Biochemist: The target is a putative acetyltransferase from Dielma fastidiosa, with this sequence: METKRLILRKFAQRDLFDFFEYASQSDVGINAGWKPHVKISESFEILKNFIASDEILGIEEKASHKLIGSVGLHLDERFRRGIASRELGYVLNHDYWGHGYMSEAVSAVLYVGFVNMHLEIITCGHYPKNDRSRKVIEKNGFKYEGLIRHHSRLYTGEIMDLCQYSITREEYIQKK

The starting design is a 79-residue minibinder: GPEAFLEALENAGDDNDFWNESREIEIEAVREIIEENDDEEEIRSLIFERLVVLYDKFSEREIVPQILPKLVAILFADN

Here is the predicted structure of the unmutated complex.
């Protein structure tokens, strides 16, 4: 799947070094709730899971052919029954922030979710101080649902609340 | 492909003794992998797993991190 500047595609083993680059950045994984990788073998184990998964895509920049991030629609059955629902998650290489790449990728994945996968709702959340993610979420038409108190514990031991959002298929179609 | 990768590895000699010793070990291992297996995708995967180990072991040696990504690109390219 292509956008103006991006290719959203399955991960491959050859993505390892580009993946390790952003997975090892101190400010990328923590905003998505995971520990920065220290050894490339840690990234290789995760990459094998990504290659086998049908929930996550790699973000390739067309100009450089570099893998610069990941975006996915993950199964989440905890709160909804009988509703086709997925949770949006994403990360971007720090060096590629501030150019609208993540919003561009999210917009394309919303089309996949609502049109191709026939989802009825997509959810997404961010940690309270993550203004960059908040702007991406809001720009893509998500509506705020509330704060989930004590949503998760980081690898550092810190307990995090989550600002939760969603967008329905009807809202997506009307906005487009 | 695997054969192009082996050739590139054989030609990646350098003044660095640690790199050249590691390279000789990997050349032999890669030859055995290619000889003992018929499936090119399996051969690529087995070679790639060795490179991950090598990268972790020698990641602080400048020549290894600069050379290995280039060799990986050759490994996964069509011959």
């Amino acid at each position: 799947m292509e956008t103006k500047r991006l290719i959203l595609r399955k991960f491959a083993q050859r993505d390892l070094f580009d993946f390790f680059e952003y997975a090892s950045q101190s400010d990328v994984g923590i905003n998505a709730g995971w520990k920065p990788h220290v050894k490339i073998s840690e990234s290789f184990e995760i990459l094998k899971n990504f290659i086998a998964s049908d929930e996550i895509l790699g973000i390739e920049e067309k100009a450089s052919h570099k893998l610069i991030g990941s975006v996915g629609l993950h199964l989440d059955e905890r709160f909804r029954r009988g509703i086709a629902s997925r949770e949006l998650g994403y990360v971007l290489n720090h060096d590629y922030w501030g150019h609208g790449y993540m919003s561009e990728a999210v917009s394309a994945v919303l089309y996949v979710g609502f049109v191709n996968m026939h989802l009825e709702i997509i959810t997404c959340g961010h940690y309270p101080k993550n203004d960059r993610s908040r702007k991406v979420i809001e720009k893509n038409g998500f509506k705020y649902e509330g704060l989930i108190r004590h949503h998760s514990r980081l690898y550092t031991g810190e307990i995090m609340d989550l600002c939760q959002y969603s967008i329905t298929r009807e809202e997506y179609i009307q906005k487009k | 492909g695997p054969e192009a990768f082996l050739e590139a590895l054989e030609n990646a000699g350098d003044d660095n003794d640690f790199w050249n010793e590691s390279r000789e070990i990997e050349i032999e291992a890669v030859r055995e992998i290619i000889e003992e297996n018929d499936d090119e995708e399996e051969i690529r995967s087995l070679i790639f797993e060795r490179l991950v180990v090598l990268y972790d072991k020698f990641s602080e040696r400048e020549i290894v991190p600069q050379i290995l990504p280039k060799l990986v690109a050759i490994l996964f390219a069509d011959n």

Where does it sit?

Structural biologist: On a mostly helical patch, where the target's hydrophobic L16, F17, I40 and F44 lie alongside its polar Q13, R14, K39 and S41. The binder meets it with helices 3 and 4. All structures and binding effects here are computed rather than measured.

Biochemist: The first candidate is V30->A + P69->V. Binder V30, in helix 2, has no steady target contact, while P69, in helix 4, rests on target F17. Does the pair leave binding intact?

Structural biologist: No, it impairs predicted binding, so the start remains our reference, the best design so far. The candidate cannot be placed confidently on the target, and neither mutation can be blamed alone.

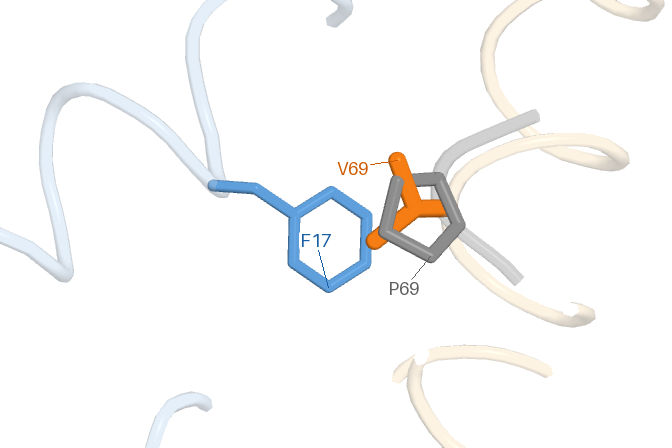
P69->V beside target F17, with the old side chain gray, the new one orange and the target residue blue. Throughout, dashed lines are the polar contacts of just the one model drawn; only those that persist from model to model count as bonds in the text.

Biochemist: Binder F48, in helix 3, lies against target Q13, L16 and F44. Does the design bind better with F48->L?

Structural biologist: Yes, far better by prediction, and this becomes the reference. Leucine keeps those partners, while binder V52 gains contact with target I40, and binder Y55 with target F20. The smaller hydrophobic side chain probably lets helix 3 settle more snugly.

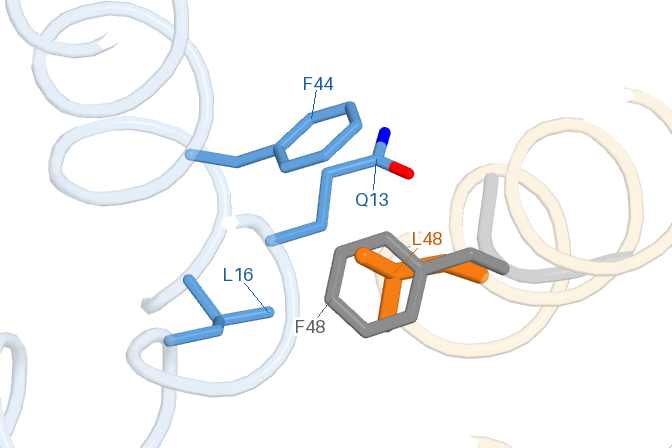
F48->L with target Q13, L16 and F44.

Biochemist: Is P69->V alone, changing the proline that touches target F17, favourable for binding?

Structural biologist: No, it is predicted to be strongly unfavourable. Valine still touches F17, so the contacts don't explain the drop. Proline may impose a local backbone shape that valine cannot.

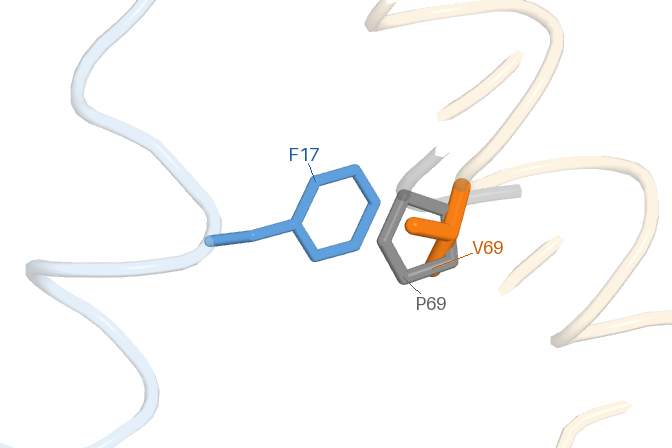
P69->V next to target F17.

Biochemist: Binder F58, in helix 3, makes no lasting contact with the target. Does F58->M leave binding intact?

Structural biologist: Yes, and it improves predicted binding, so it joins F48->L in the reference. Methionine makes no lasting contact either. The effect may be indirect, perhaps through the binder's own packing.

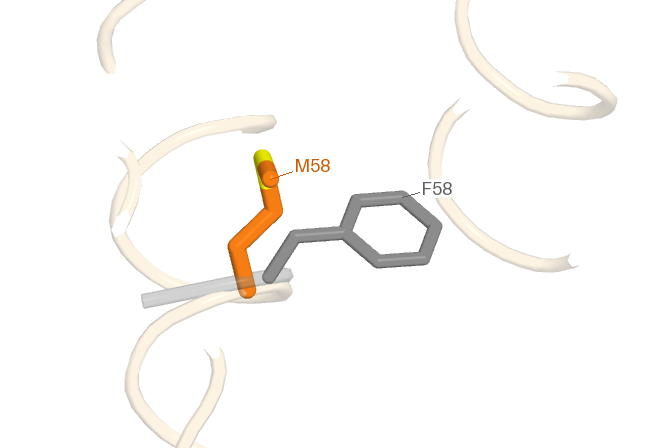
F58->M, with no target residue near enough to draw.

Biochemist: Binder E62 sits in a loop, also without a steady target partner. Is binding better with E62->G?

Structural biologist: No, it is predicted to be about the same, and the reference keeps E62. Glycine doesn't engage the target either, which may be why removing the charge matters little.

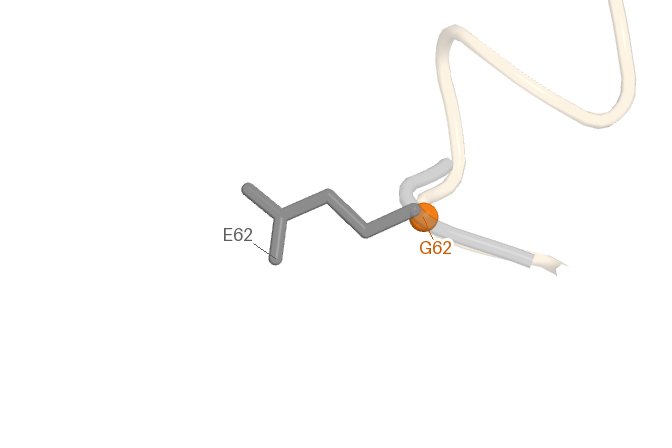
E62->G, with no target residue within drawing range.

Biochemist: Binder D56, in helix 3, leans on target K39 and hydrogen-bonds to the backbone of I40 and S41, and to the S41 side chain. Is D56->G favourable?

Structural biologist: No, highly unfavourable for computed binding. Glycine loses those interactions, and binder V52 loses target I40. The carboxylate, well suited to accepting hydrogen bonds from backbone amides and a hydroxyl, probably anchors this part of the helix.

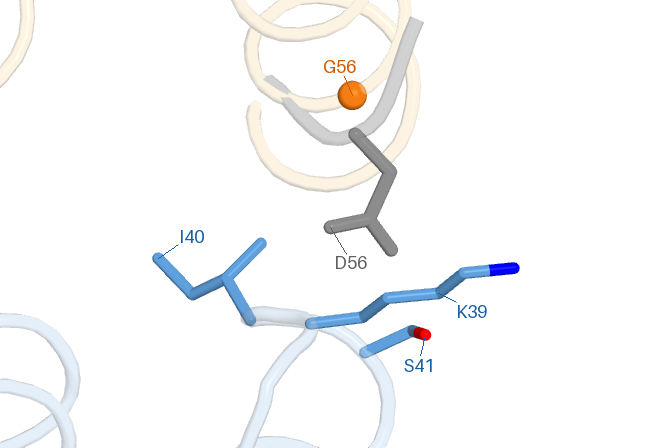
D56->G with target K39, I40 and S41.

Biochemist: Binder V52, in helix 3, nestles against target I40, S41 and F44. Does V52->F preserve binding?

Structural biologist: No, it severely impairs modelled binding. Phenylalanine keeps S41 and F44 but loses I40, which binder D56 now presses against. The ring is probably too bulky for a space that valine fits.

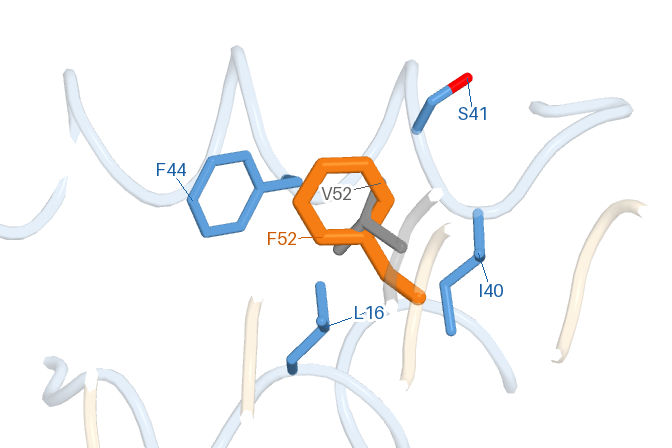
V52->F among target L16, I40, S41 and F44.

Biochemist: Next is E62->G + V72->G. Binder E62 has no regular target contact, and V72, in helix 4, touches target F17. Does this candidate bind better?

Structural biologist: Yes, it is predicted to, and both mutations enter the reference. G72 only grazes F17, while binder L48 now reaches that ring. Since E62->G alone is neutral, V72->G is the likelier cause, perhaps by making room for F17 to meet the leucine.

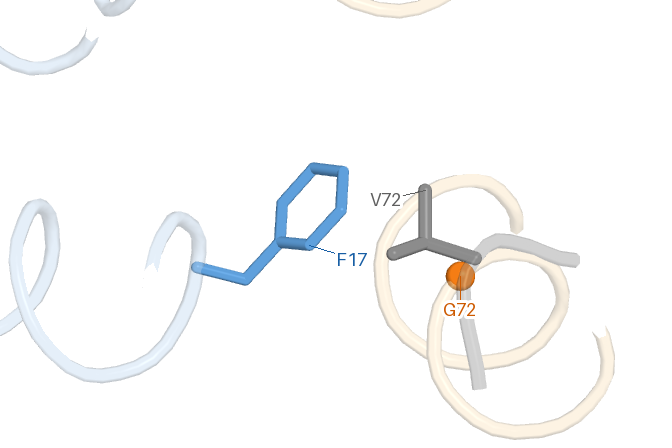
V72->G beside target F17.

Biochemist: Binder Y55, in helix 3, contacts target F17, F20 and I40. Is Y55->M a favourable change?

Structural biologist: No, predicted binding is far worse. No reliable placement emerges, so the new contacts are unknown. A flexible methionine may be a poor substitute for a broad ring against those aromatic and aliphatic side chains.

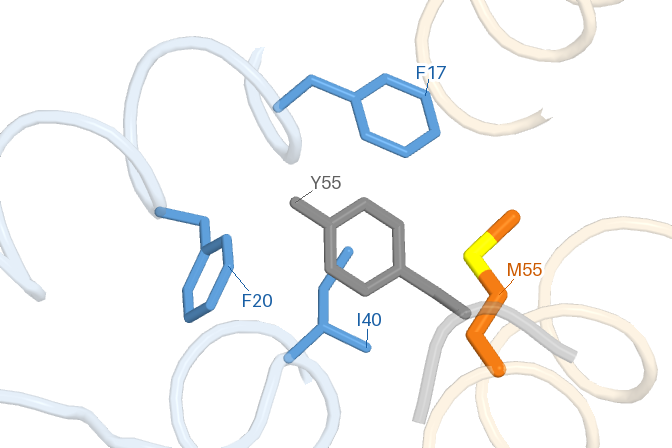
Y55->M with target F17, F20 and I40.

Biochemist: Binder G72 just brushes target F17. Does G72->Y leave binding intact?

Structural biologist: No, it is expected to weaken binding greatly. Tyrosine contacts target R14 and F17 and hydrogen-bonds to the backbone of R14 and L16, but binder L48 loses F17. That contact is also absent with valine here, suggesting that bulk at 72 obstructs packing worth more than the added bonds.

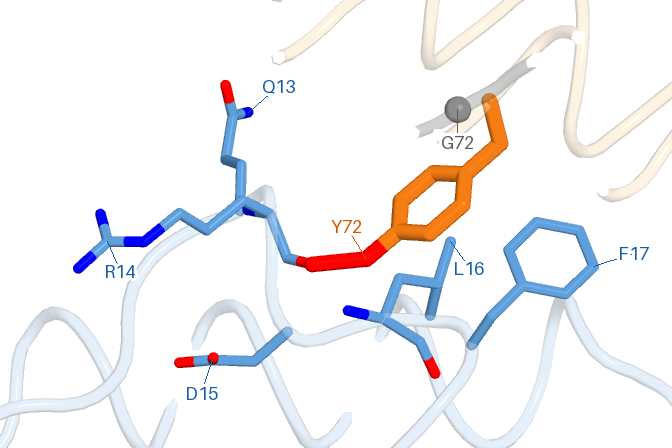
G72->Y with target Q13, R14, D15, L16 and F17.

Biochemist: Back to binder P69, against target F17. Does the design bind better with P69->F?

Structural biologist: No, worse, according to the prediction. Phenylalanine still meets F17, so pairing aromatic rings is not enough. As with valine, the cost may lie in losing proline's backbone constraint.

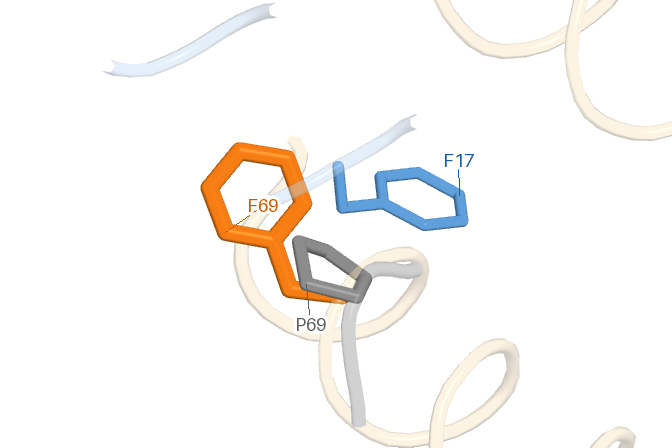
P69->F beside target F17.

Biochemist: Binder F76, in helix 4, lies along target Q13 and R14. Is F76->Q favourable?

Structural biologist: No, very unfavourable for modelled binding. Glutamine touches R14 and hydrogen-bonds to its backbone, but loses Q13. Binder L48 and P69 both lose target F17, which binder L51 now contacts. The phenyl ring probably covers the nonpolar stretches of Q13 and R14, helping hold the neighbouring contacts in place.

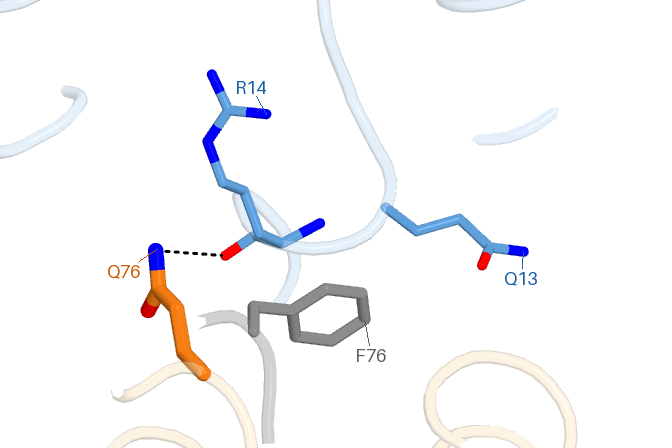
F76->Q with target Q13 and R14.

Biochemist: In the reference, binder L48 touches target Q13, L16, F17 and F44. Is binding intact after the reversal L48->F?

Structural biologist: No, predicted binding is impaired, so leucine stays. Phenylalanine has the same partners, which suggests that the difference is one of shape and fit, in keeping with the earlier comparison.

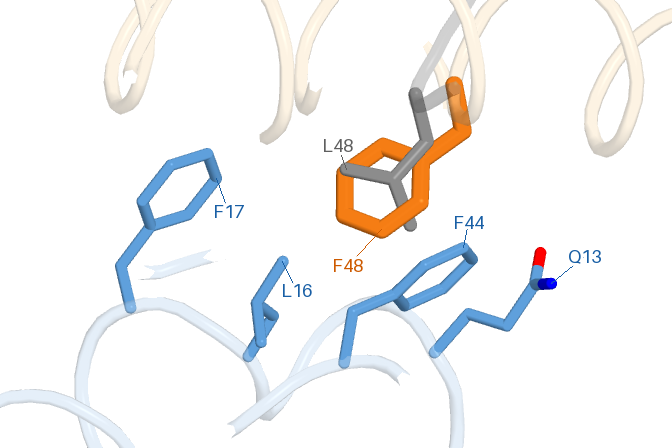
L48->F among target Q13, L16, F17 and F44.

Biochemist: Is binding better with P69->W, replacing the binder proline that rests on target F17?

Structural biologist: No, it is computed to be far worse. The candidate has no dependable bound arrangement from which to read contacts. Tryptophan may add crowding to the loss of proline's geometry.

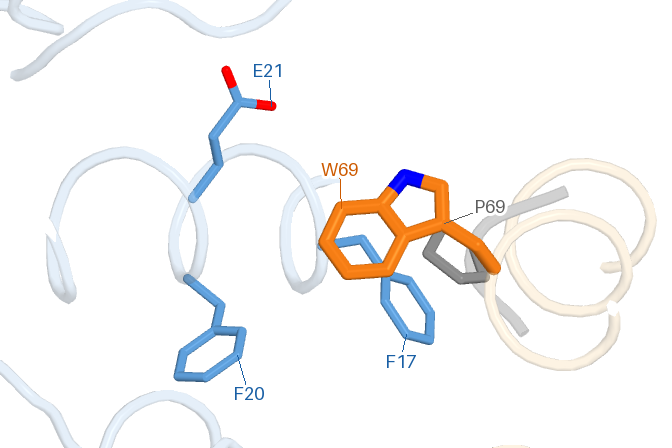
P69->W with target F17, F20 and E21.

Biochemist: Binder D56 touches target K39 and hydrogen-bonds to I40 and S41, while binder F76 covers target Q13 and R14. Is D56->N + F76->I favourable?

Structural biologist: No, strongly unfavourable in the prediction, and the reference stands. The binder's placement is uncertain. Losing the charge at 56, the ring at 76, or both could be responsible, but this pair cannot separate them.

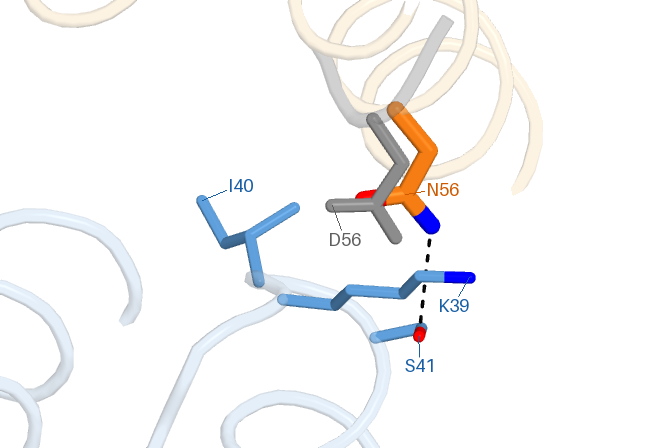
D56->N with target K39, I40 and S41.

Biochemist: Which design ranks best overall?

Structural biologist: The one carrying F48->L + F58->M + E62->G + V72->G, with a confidently modelled interface and far better predicted binding than the start. Its sequence is: GPEAFLEALENAGDDNDFWNESREIEIEAVREIIEENDDEEEIRSLILERLVVLYDKMSERGIVPQILPKLGAILFADN

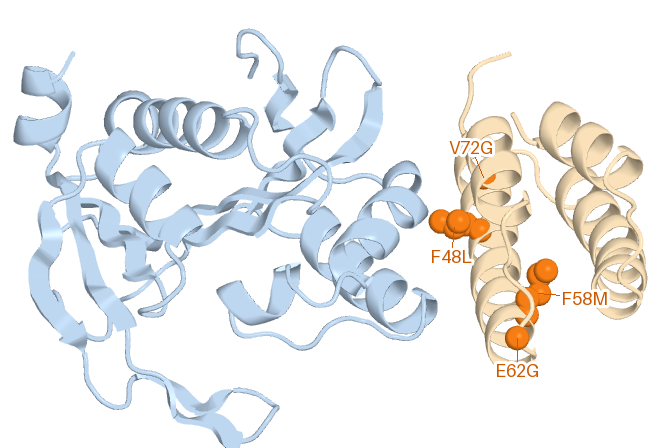
The whole final complex, with the target pale blue, the binder pale orange and the side chains that differ from the start as orange spheres.

Biochemist: So what does this target want from a binder?

Structural biologist: On binder helix 3, the predictions favour modest aliphatic side chains at the centre: leucine at 48 against target Q13, L16, F17 and F44, and valine at 52 against I40, S41 and F44. Beside them they favour an aromatic Y55 over target F17, F20 and I40, and D56 hydrogen-bonding to I40 and S41. Binder S45 also hydrogen-bonds to target Q13, binder E49 touches target F44, and binder E60 forms a salt bridge with target K39, though no candidate tests these.

On helix 4, they favour proline at 69 against target F17, glycine at 72 to leave room, and phenylalanine at 76 along target Q13 and R14. Outside the direct contacts, methionine is preferred to phenylalanine at 58. They argue against extra bulk at 48, 52 or 72, against replacing Y55, D56 or P69, and against trading well-fitted hydrophobic packing for new hydrogen bonds.